Editing a minibinder against the HicB antitoxin

The target was a HicB family antitoxin from a bacterial type II toxin-antitoxin system: MRRYVGLIHKETESDCGVSFPDFPGVITAGATISETRAVAKQALASHVAGIMEDGETIPGPSPLDQVQAKSDHSALTTILVPLQPIL

The starting binder was a helical protein of 68 residues: SREERIVRNMIRSVLRVLERRARESGEDKEEVLREVLDIFADYLEGRGEKSLEEVVRAIWRVFRALIR

Predicted structure:
Amino acid sequence: MRRYVGLIHKETESDCGVSFPDFPGVITAGATISETRAVAKQALASHVAGIMEDGETIPGPSPLDQVQAKSDHSALTTILVPLQPIL
Amino acid sequence: SREERIVRNMIRSVLRVLERRARESGEDKEEVLREVLDIFADYLEGRGEKSLEEVVRAIWRVFRALIR
């Protein structure tokens, strides 16, 4: 099962936002990290389904250490988000 | 297309967050939504000023302000 790095963006009293370095434009947020992980899993699956419908290649997951080396200062936490194999 | 899918997903994500914040706190973030829709409309009009990367960056900037 593929797992993609999600970058967590949270400030004091903010929602917990997430972005995916392997999929520009896939962003979401929730009130807690737990909620955000759940929504991120759904957003990733939906986005990948669209890529497959277009007949395009799904990028492979970037290694965590490579993503962390390129992370913006605002990304304080990383999570691994599984890509569901069947949509 | 790939580009349209990416932009549509970003807008959907912004709308989901706006809906949650309105429900939880009663905040009216209609100006944020309007800004996102303006960015998307400019891209779809094909006036040639913005690449997909520029559009993604613009919407990300608005999204960061929204979740703040």
């Amino acid at each position: 099962m593929r797992r993609y790095v999600g970058l967590i963006h949270k400030e004091t009293e903010s929602d917990c936002g997430v972005s995916f370095p392997d999929f520009p434009g896939v962003i979401t947020a929730g009130a807690t990290i737990s909620e955000t992980r759940a929504v991120a899993k759904q957003a990733l699956a939906s986005h990948v389904a669209g890529i497959m419908e277009d007949g395009e290649t799904i990028p492979g997951p970037s290694p965590l250490d490579q993503v962390q080396a390129k992370s913006d200062h605002s990304a304080l936490t990383t999570i691994l988000v599984p890509l569901q194999p069947i949509l | 297309s790939r580009e349209e899918r990416i932009v549509r997903n970003m807008i959907r994500s912004v709308l989901r967050v706006l809906e949650r914040r309105a429900r939880e706190s009663g905040e009216d973030k209609e100006e944020v939504l309007r800004e996102v829709l303006d960015i998307f409309a400019d891209y779809l009009e094909g006036r040639g000023e913005k690449s997909l990367e520029e559009v993604v960056r613009a919407i990300w900037r608005v999204f960061r302000a929204l979740i703040r």

The target site combined strand residues, including His9, Ile27, Thr28 and Ala29, with a loop at Pro24 and Gly25. It also held His47 and several acidic residues, among them Glu11, Asp15, Asp54 and Glu56.

All structures and outcomes here were computed, and none was measured in an experiment. Each round edited the best design so far, called the baseline. The first baseline, the starting binder, could not be placed reliably on the target.

Round 1. R16M, V17I and R68G left predicted binding essentially unchanged. The variant did settle into a pose, with binder Ile17 against target Ile27 and Thr28, Met16 grazing target Ala43, Ser46 and His47, and Gly68 making no lasting contact. That brought no clear advantage, and the edits were dropped.

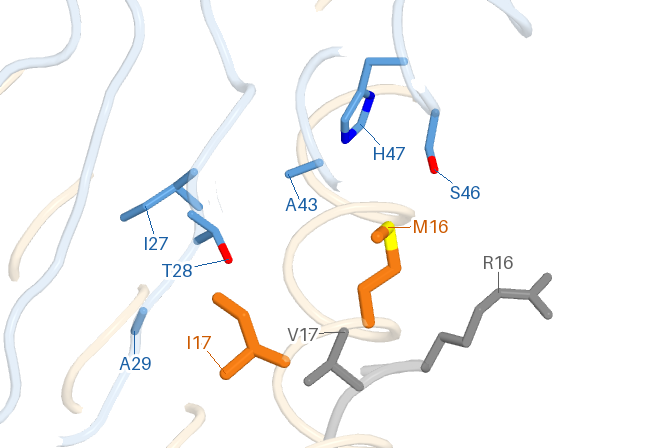
V17I and R16M near target Ile27, Thr28 and His47, with the old binder overlaid on the new pose (old side chains gray, new ones orange, target residues blue). Only one of the repeated predictions is pictured each time, with dashes for its possible hydrogen bonds; the description keeps to bonds found in a majority of the models.

Round 2. With S1Y, M10Q and I67H, the binder was predicted to bind more weakly. Two hydrophobic helix residues became more polar, but neither design had a dependable pose from which to read a cause.

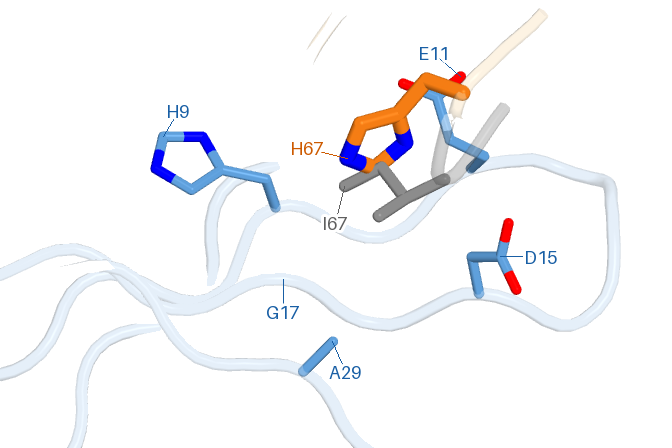
I67H with target His9, Glu11 and Asp15.

Round 3. R5N, N9H and I67T were predicted to destabilize the complex. The binder's first helix lost a positive charge and its third lost some hydrophobic bulk, while its placement stayed uncertain.

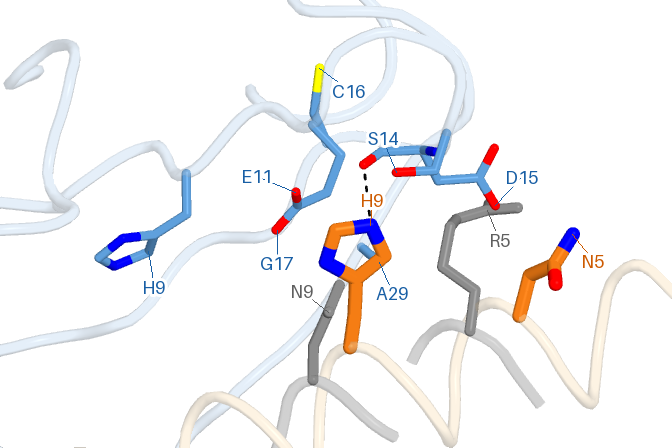
N9H and R5N near target His9, Glu11 and Asp15, with the old binder overlaid on the new pose.

Round 4. After M10K and W60N, the modelled interface deteriorated. Removing two large nonpolar side chains may have left less surface to bury, though no reliable contacts supported that reading.

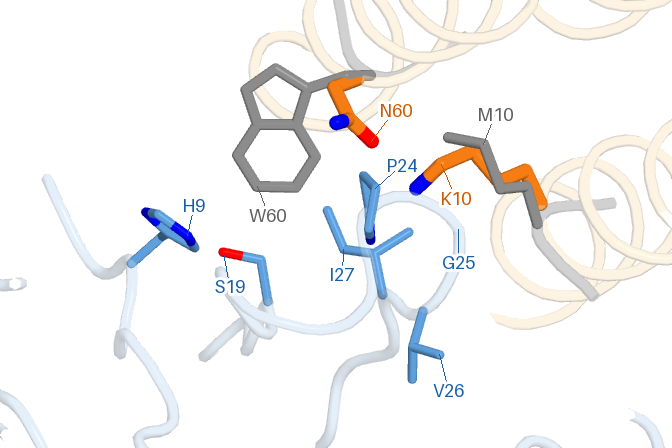
M10K and W60N with target Ser19, Gly25 and Ile27.

Round 5. S13D, R16E and R20K weakened predicted binding. A more negative first helix might suit an acidic site poorly, but the pose was too uncertain to locate any repulsion.

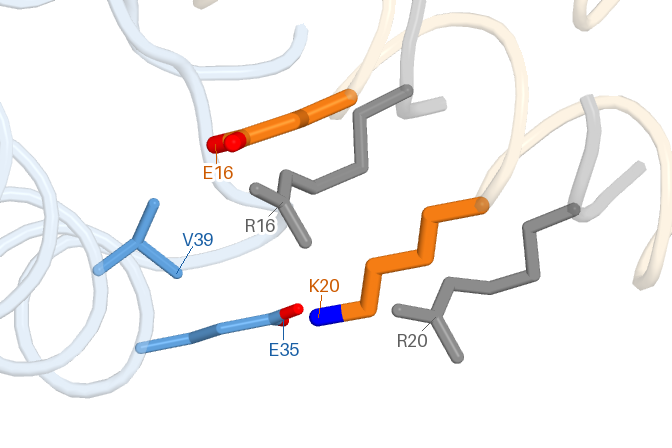
R20K and R16E near target Glu35 and Val39, with the old binder overlaid on the new pose.

Round 6. Combining R5H, W60H and I67A was predicted to destabilize the complex. All three side chains shrank, and without a settled pose their effects could not be traced.

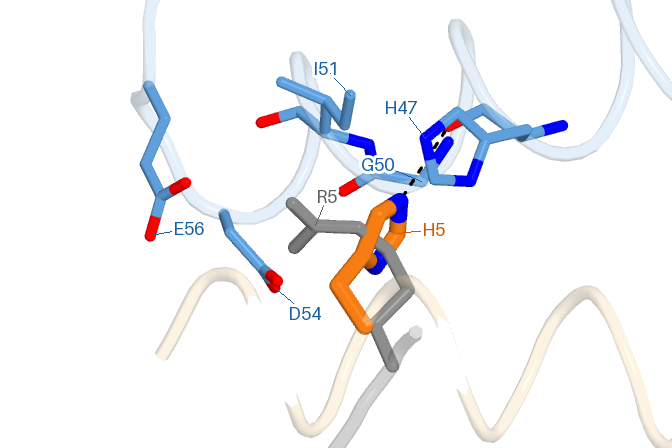
R5H with target His47, Asp54 and Glu56.

Round 7. The R5W and S13K variant was predicted to bind more weakly. An added aromatic ring and a relocated positive charge still left the binder without a definite position.

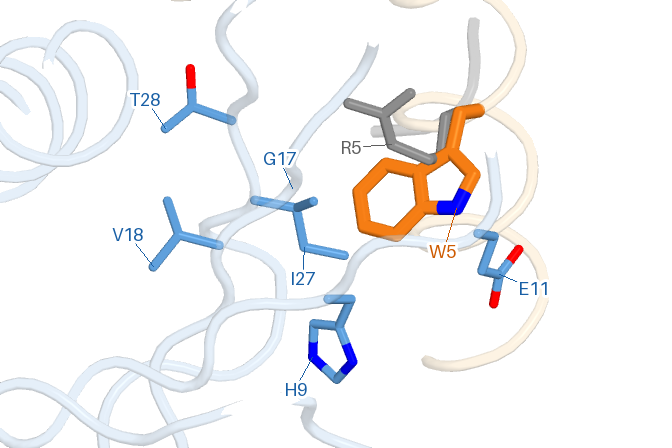
R5W near target His9, Ile27 and Thr28, with the old binder overlaid on the new pose.

Round 8. R5F, M10H and F63L made the modelled interface deteriorate. The first helix gained two rings and the third lost one, but no trustworthy contacts explained the result.

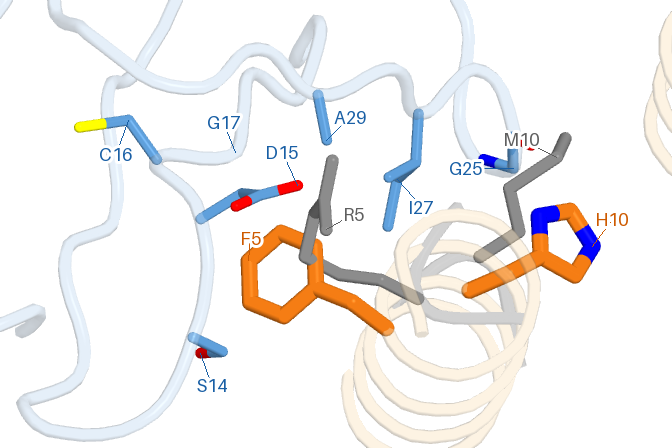
R5F and M10H near target Asp15, Gly25 and Ile27, with the old binder overlaid on the new pose.

Round 9. Pairing R5F with F63Q also gave weaker predicted binding. The pose again remained unresolved, and with it the cause. No edit had yet been kept, so the starting binder was still the baseline.

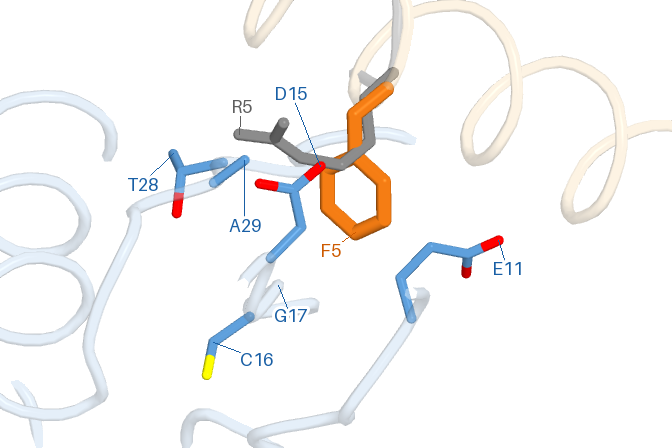
R5F near target Asp15, Thr28 and Ala29, with the old binder overlaid on the new pose.

Round 10. With N9D and R64W, the modelled interface improved greatly. The binder now took a definite pose, in which its Asp9 hydrogen-bonded to target His47 and its Trp64, on the third helix, lay against target His9, Lys10 and Glu11. A carboxylate readily accepts a hydrogen bond from histidine, and tryptophan offers a broad, rigid packing face, so the pair may have anchored both helices. Their contributions could not be separated, and both entered the baseline.

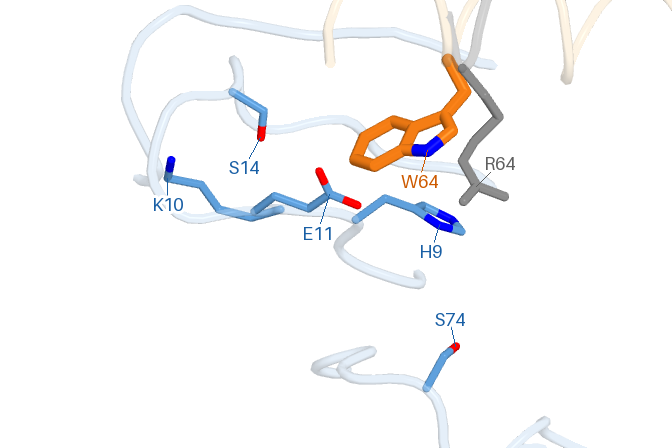
R64W with target His9, Lys10 and Glu11.

Round 11. R16K, R21E and F63D were predicted to destabilize the complex severely. In the baseline, binder Arg16 hydrogen-bonded to the backbone of target Ala29, Arg21 formed a salt bridge with target Asp15, and Phe63 covered target Ile27, Thr28 and Ala29. The variant had no reliable pose and was discarded. Plausibly, Glu21 repelled the former salt-bridge partner, while Asp63 put a charge where a nonpolar ring had packed.

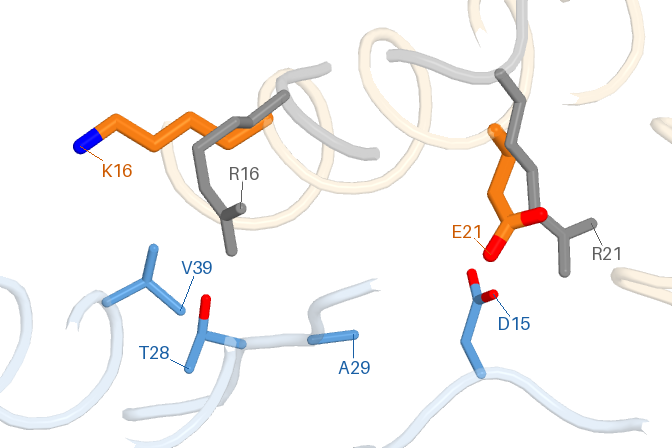
R16K and R21E near target Asp15, Ala29 and Val39, with the variant overlaid on the earlier pose.

Round 12. S1N, D9E and V56F led to weaker predicted binding. Binder Phe56 packed more fully than valine on target Pro24 and Gly25, and new salt bridges appeared elsewhere. However, the longer Glu9 lost the hydrogen bond to target His47, Asn1 made no steady contact, and binder Arg16 released target Ala29 and Val39. The losses apparently outweighed the gains, and the baseline stood.

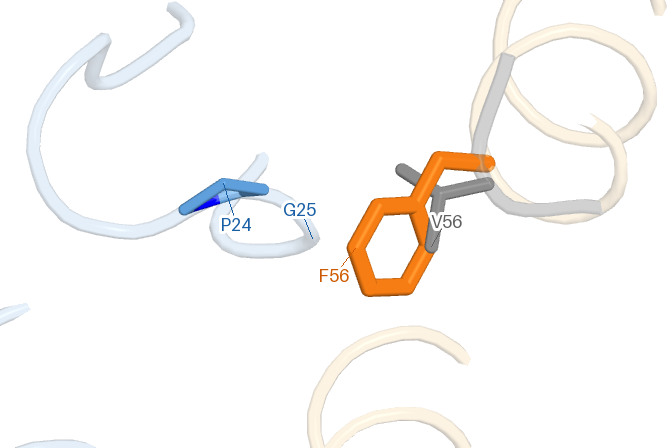
V56F with target Pro24 and Gly25.

Round 13. Under R5N and R20I, the modelled interface deteriorated sharply. Binder Arg5 had formed salt bridges with target Asp54 and Glu56, and Arg20 with target Asp15, and both had added packing. Asn5 only brushed target Asp54, as Ile20 did target Glu35. Shorter, neutral side chains probably could not replace arginine's reach and charge, and neither was kept.

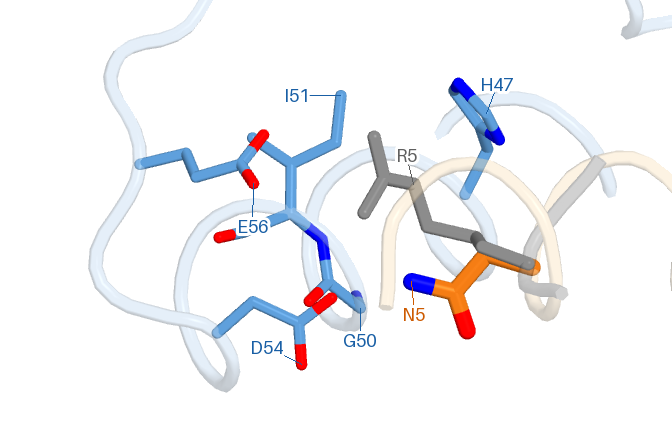
R5N with target His47, Asp54 and Glu56.

Round 14. With M10Y, R21K and V36L, the binder was predicted to bind much more tightly. Its Tyr10 packed on target Gly25 and Ile27 as methionine had, Lys21 kept the salt bridge to target Asp15, and position 36 stayed out of steady contact. The differences lay nearby: binder Ile6 met target Pro24, Asp9 met target Gly25, and Ser13 hydrogen-bonded to that glycine's backbone, while Arg5 lost its packing but kept its salt bridges. This suggested that the first helix had settled closer to the loop, though no single edit could be credited. All three joined the baseline.

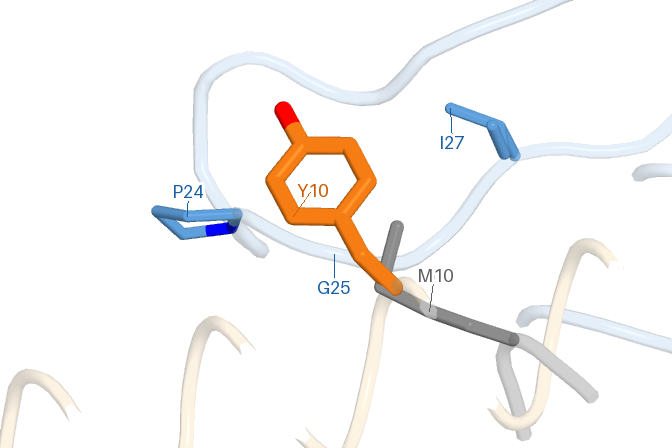
M10Y with target Pro24, Gly25 and Ile27.

Round 15. R12K and R68K were predicted to destabilize the complex. Binder position 12 had no lasting contact before or after, and Lys68 preserved the salt bridge to target Glu11. The contacts did not explain the decline, and both arginines stayed.

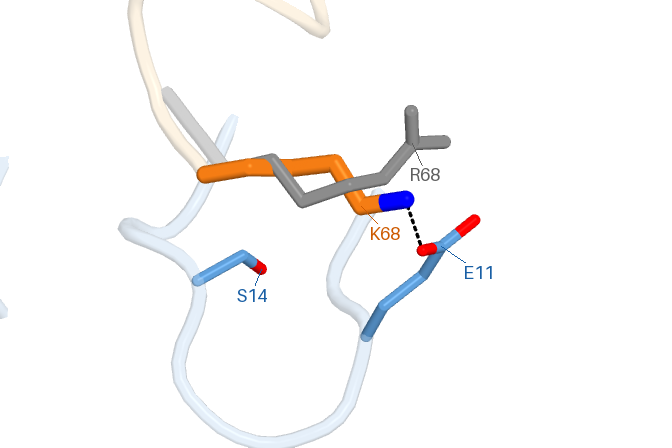
R68K with target Glu11 and Ser14.

Round 16. R5F and K21H made predicted binding far weaker. The variant could no longer be placed reliably and was set aside. Phenylalanine is uncharged and histidine mostly so, which probably cost the salt bridges from binder Arg5 to target Asp54 and Glu56 and from Lys21 to target Asp15.

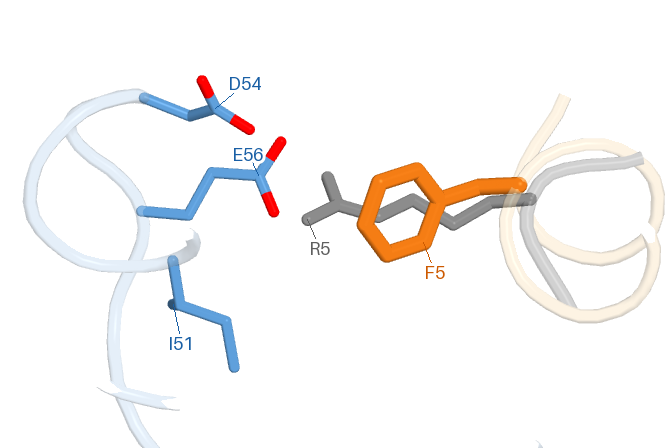
R5F near target Ile51, Asp54 and Glu56, with the variant overlaid on the earlier pose.

Round 17. Following R12E and W64M, the modelled interface deteriorated greatly. Binder Trp64 had spanned target His9, Lys10 and Glu11, whereas Met64 reached only His9. Lost packing was a likely cause, although the charge reversal at binder position 12 could have mattered even without direct contact. Both edits were dropped.

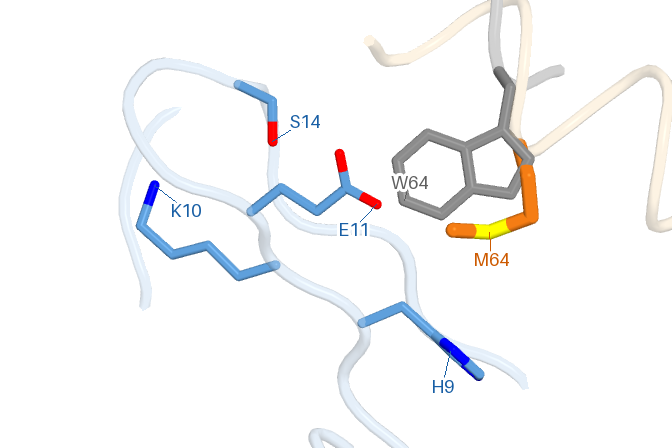
W64M with target His9, Lys10 and Glu11.

Round 18. R5Y, S13V and F63Q were predicted to destabilize the complex heavily. No dependable pose remained, and the baseline was retained. Tyrosine lacked the charge of binder Arg5, and valine lacked the hydroxyl of Ser13, which had hydrogen-bonded to the target backbone at Gly25 and Ile27. Glutamine replaced a ring that had covered target Gly17 and Ile27 through Ala29. Any of these losses could have contributed.

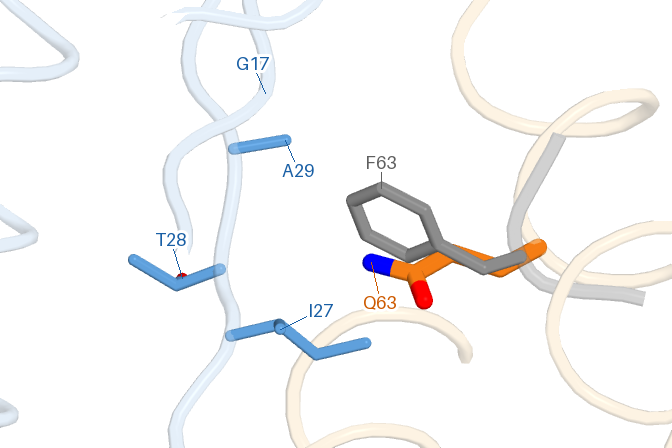
F63Q near target Gly17, Ile27 and Ala29, with the variant overlaid on the earlier pose.

Round 19. The Y10M, E19G and W64M variant was predicted to bind much more weakly. Binder Met64 again touched only target His9. Met10 kept tyrosine's partners and Asp9 regained target His47, but Asp9 and Ser13 both let go of target Gly25. Position 19 made no steady contact, though glycine may have loosened the binder's helix. The result fitted a preference for aromatics at positions 10 and 64 without isolating either, and the edits were rejected.

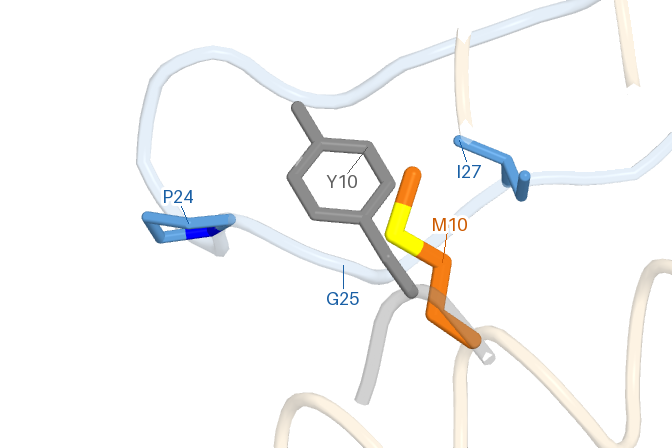
Y10M with target Pro24, Gly25 and Ile27.

The best design came from round 14 and carried N9D, M10Y, R21K, V36L and R64W. It had a confidently modelled interface and was predicted to bind far more tightly than the start.

Its sequence was: SREERIVRDYIRSVLRVLERKARESGEDKEEVLRELLDIFADYLEGRGEKSLEEVVRAIWRVFWALIR

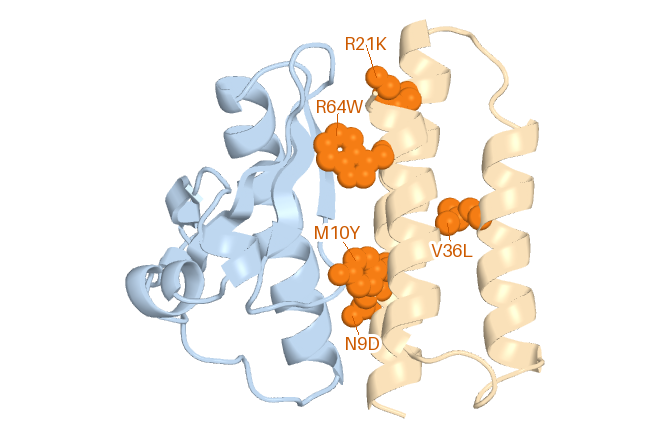
The whole final complex, with the target pale blue, the binder pale orange and side chains differing from the start as orange spheres.

The predictions favored a binder that packed two helices around target Ile27. On the first, Tyr10, Val14 and Val17 covered the Gly25 to Thr28 stretch, Ile6 and Asp9 met the loop, and the small, polar Ser13 bonded to the target backbone. On the third, the large aromatics Trp60 and Phe63 covered the strands, while Trp64 spanned target His9 to Glu11. Around this core, the favored side chains were long and positive: binder Arg5 for target Asp54 and Glu56, Lys21 for Asp15, Arg68 for Glu11, and Arg20 for hydrogen bonds to Thr28 and Ala29.

Because edits always came in groups, each preference remained an inference. Taken together, the predictions argued against shrinking the interface aromatics or making them polar, removing the hydroxyl at binder position 13, and neutralizing or reversing the positive charges that faced the target's acidic residues.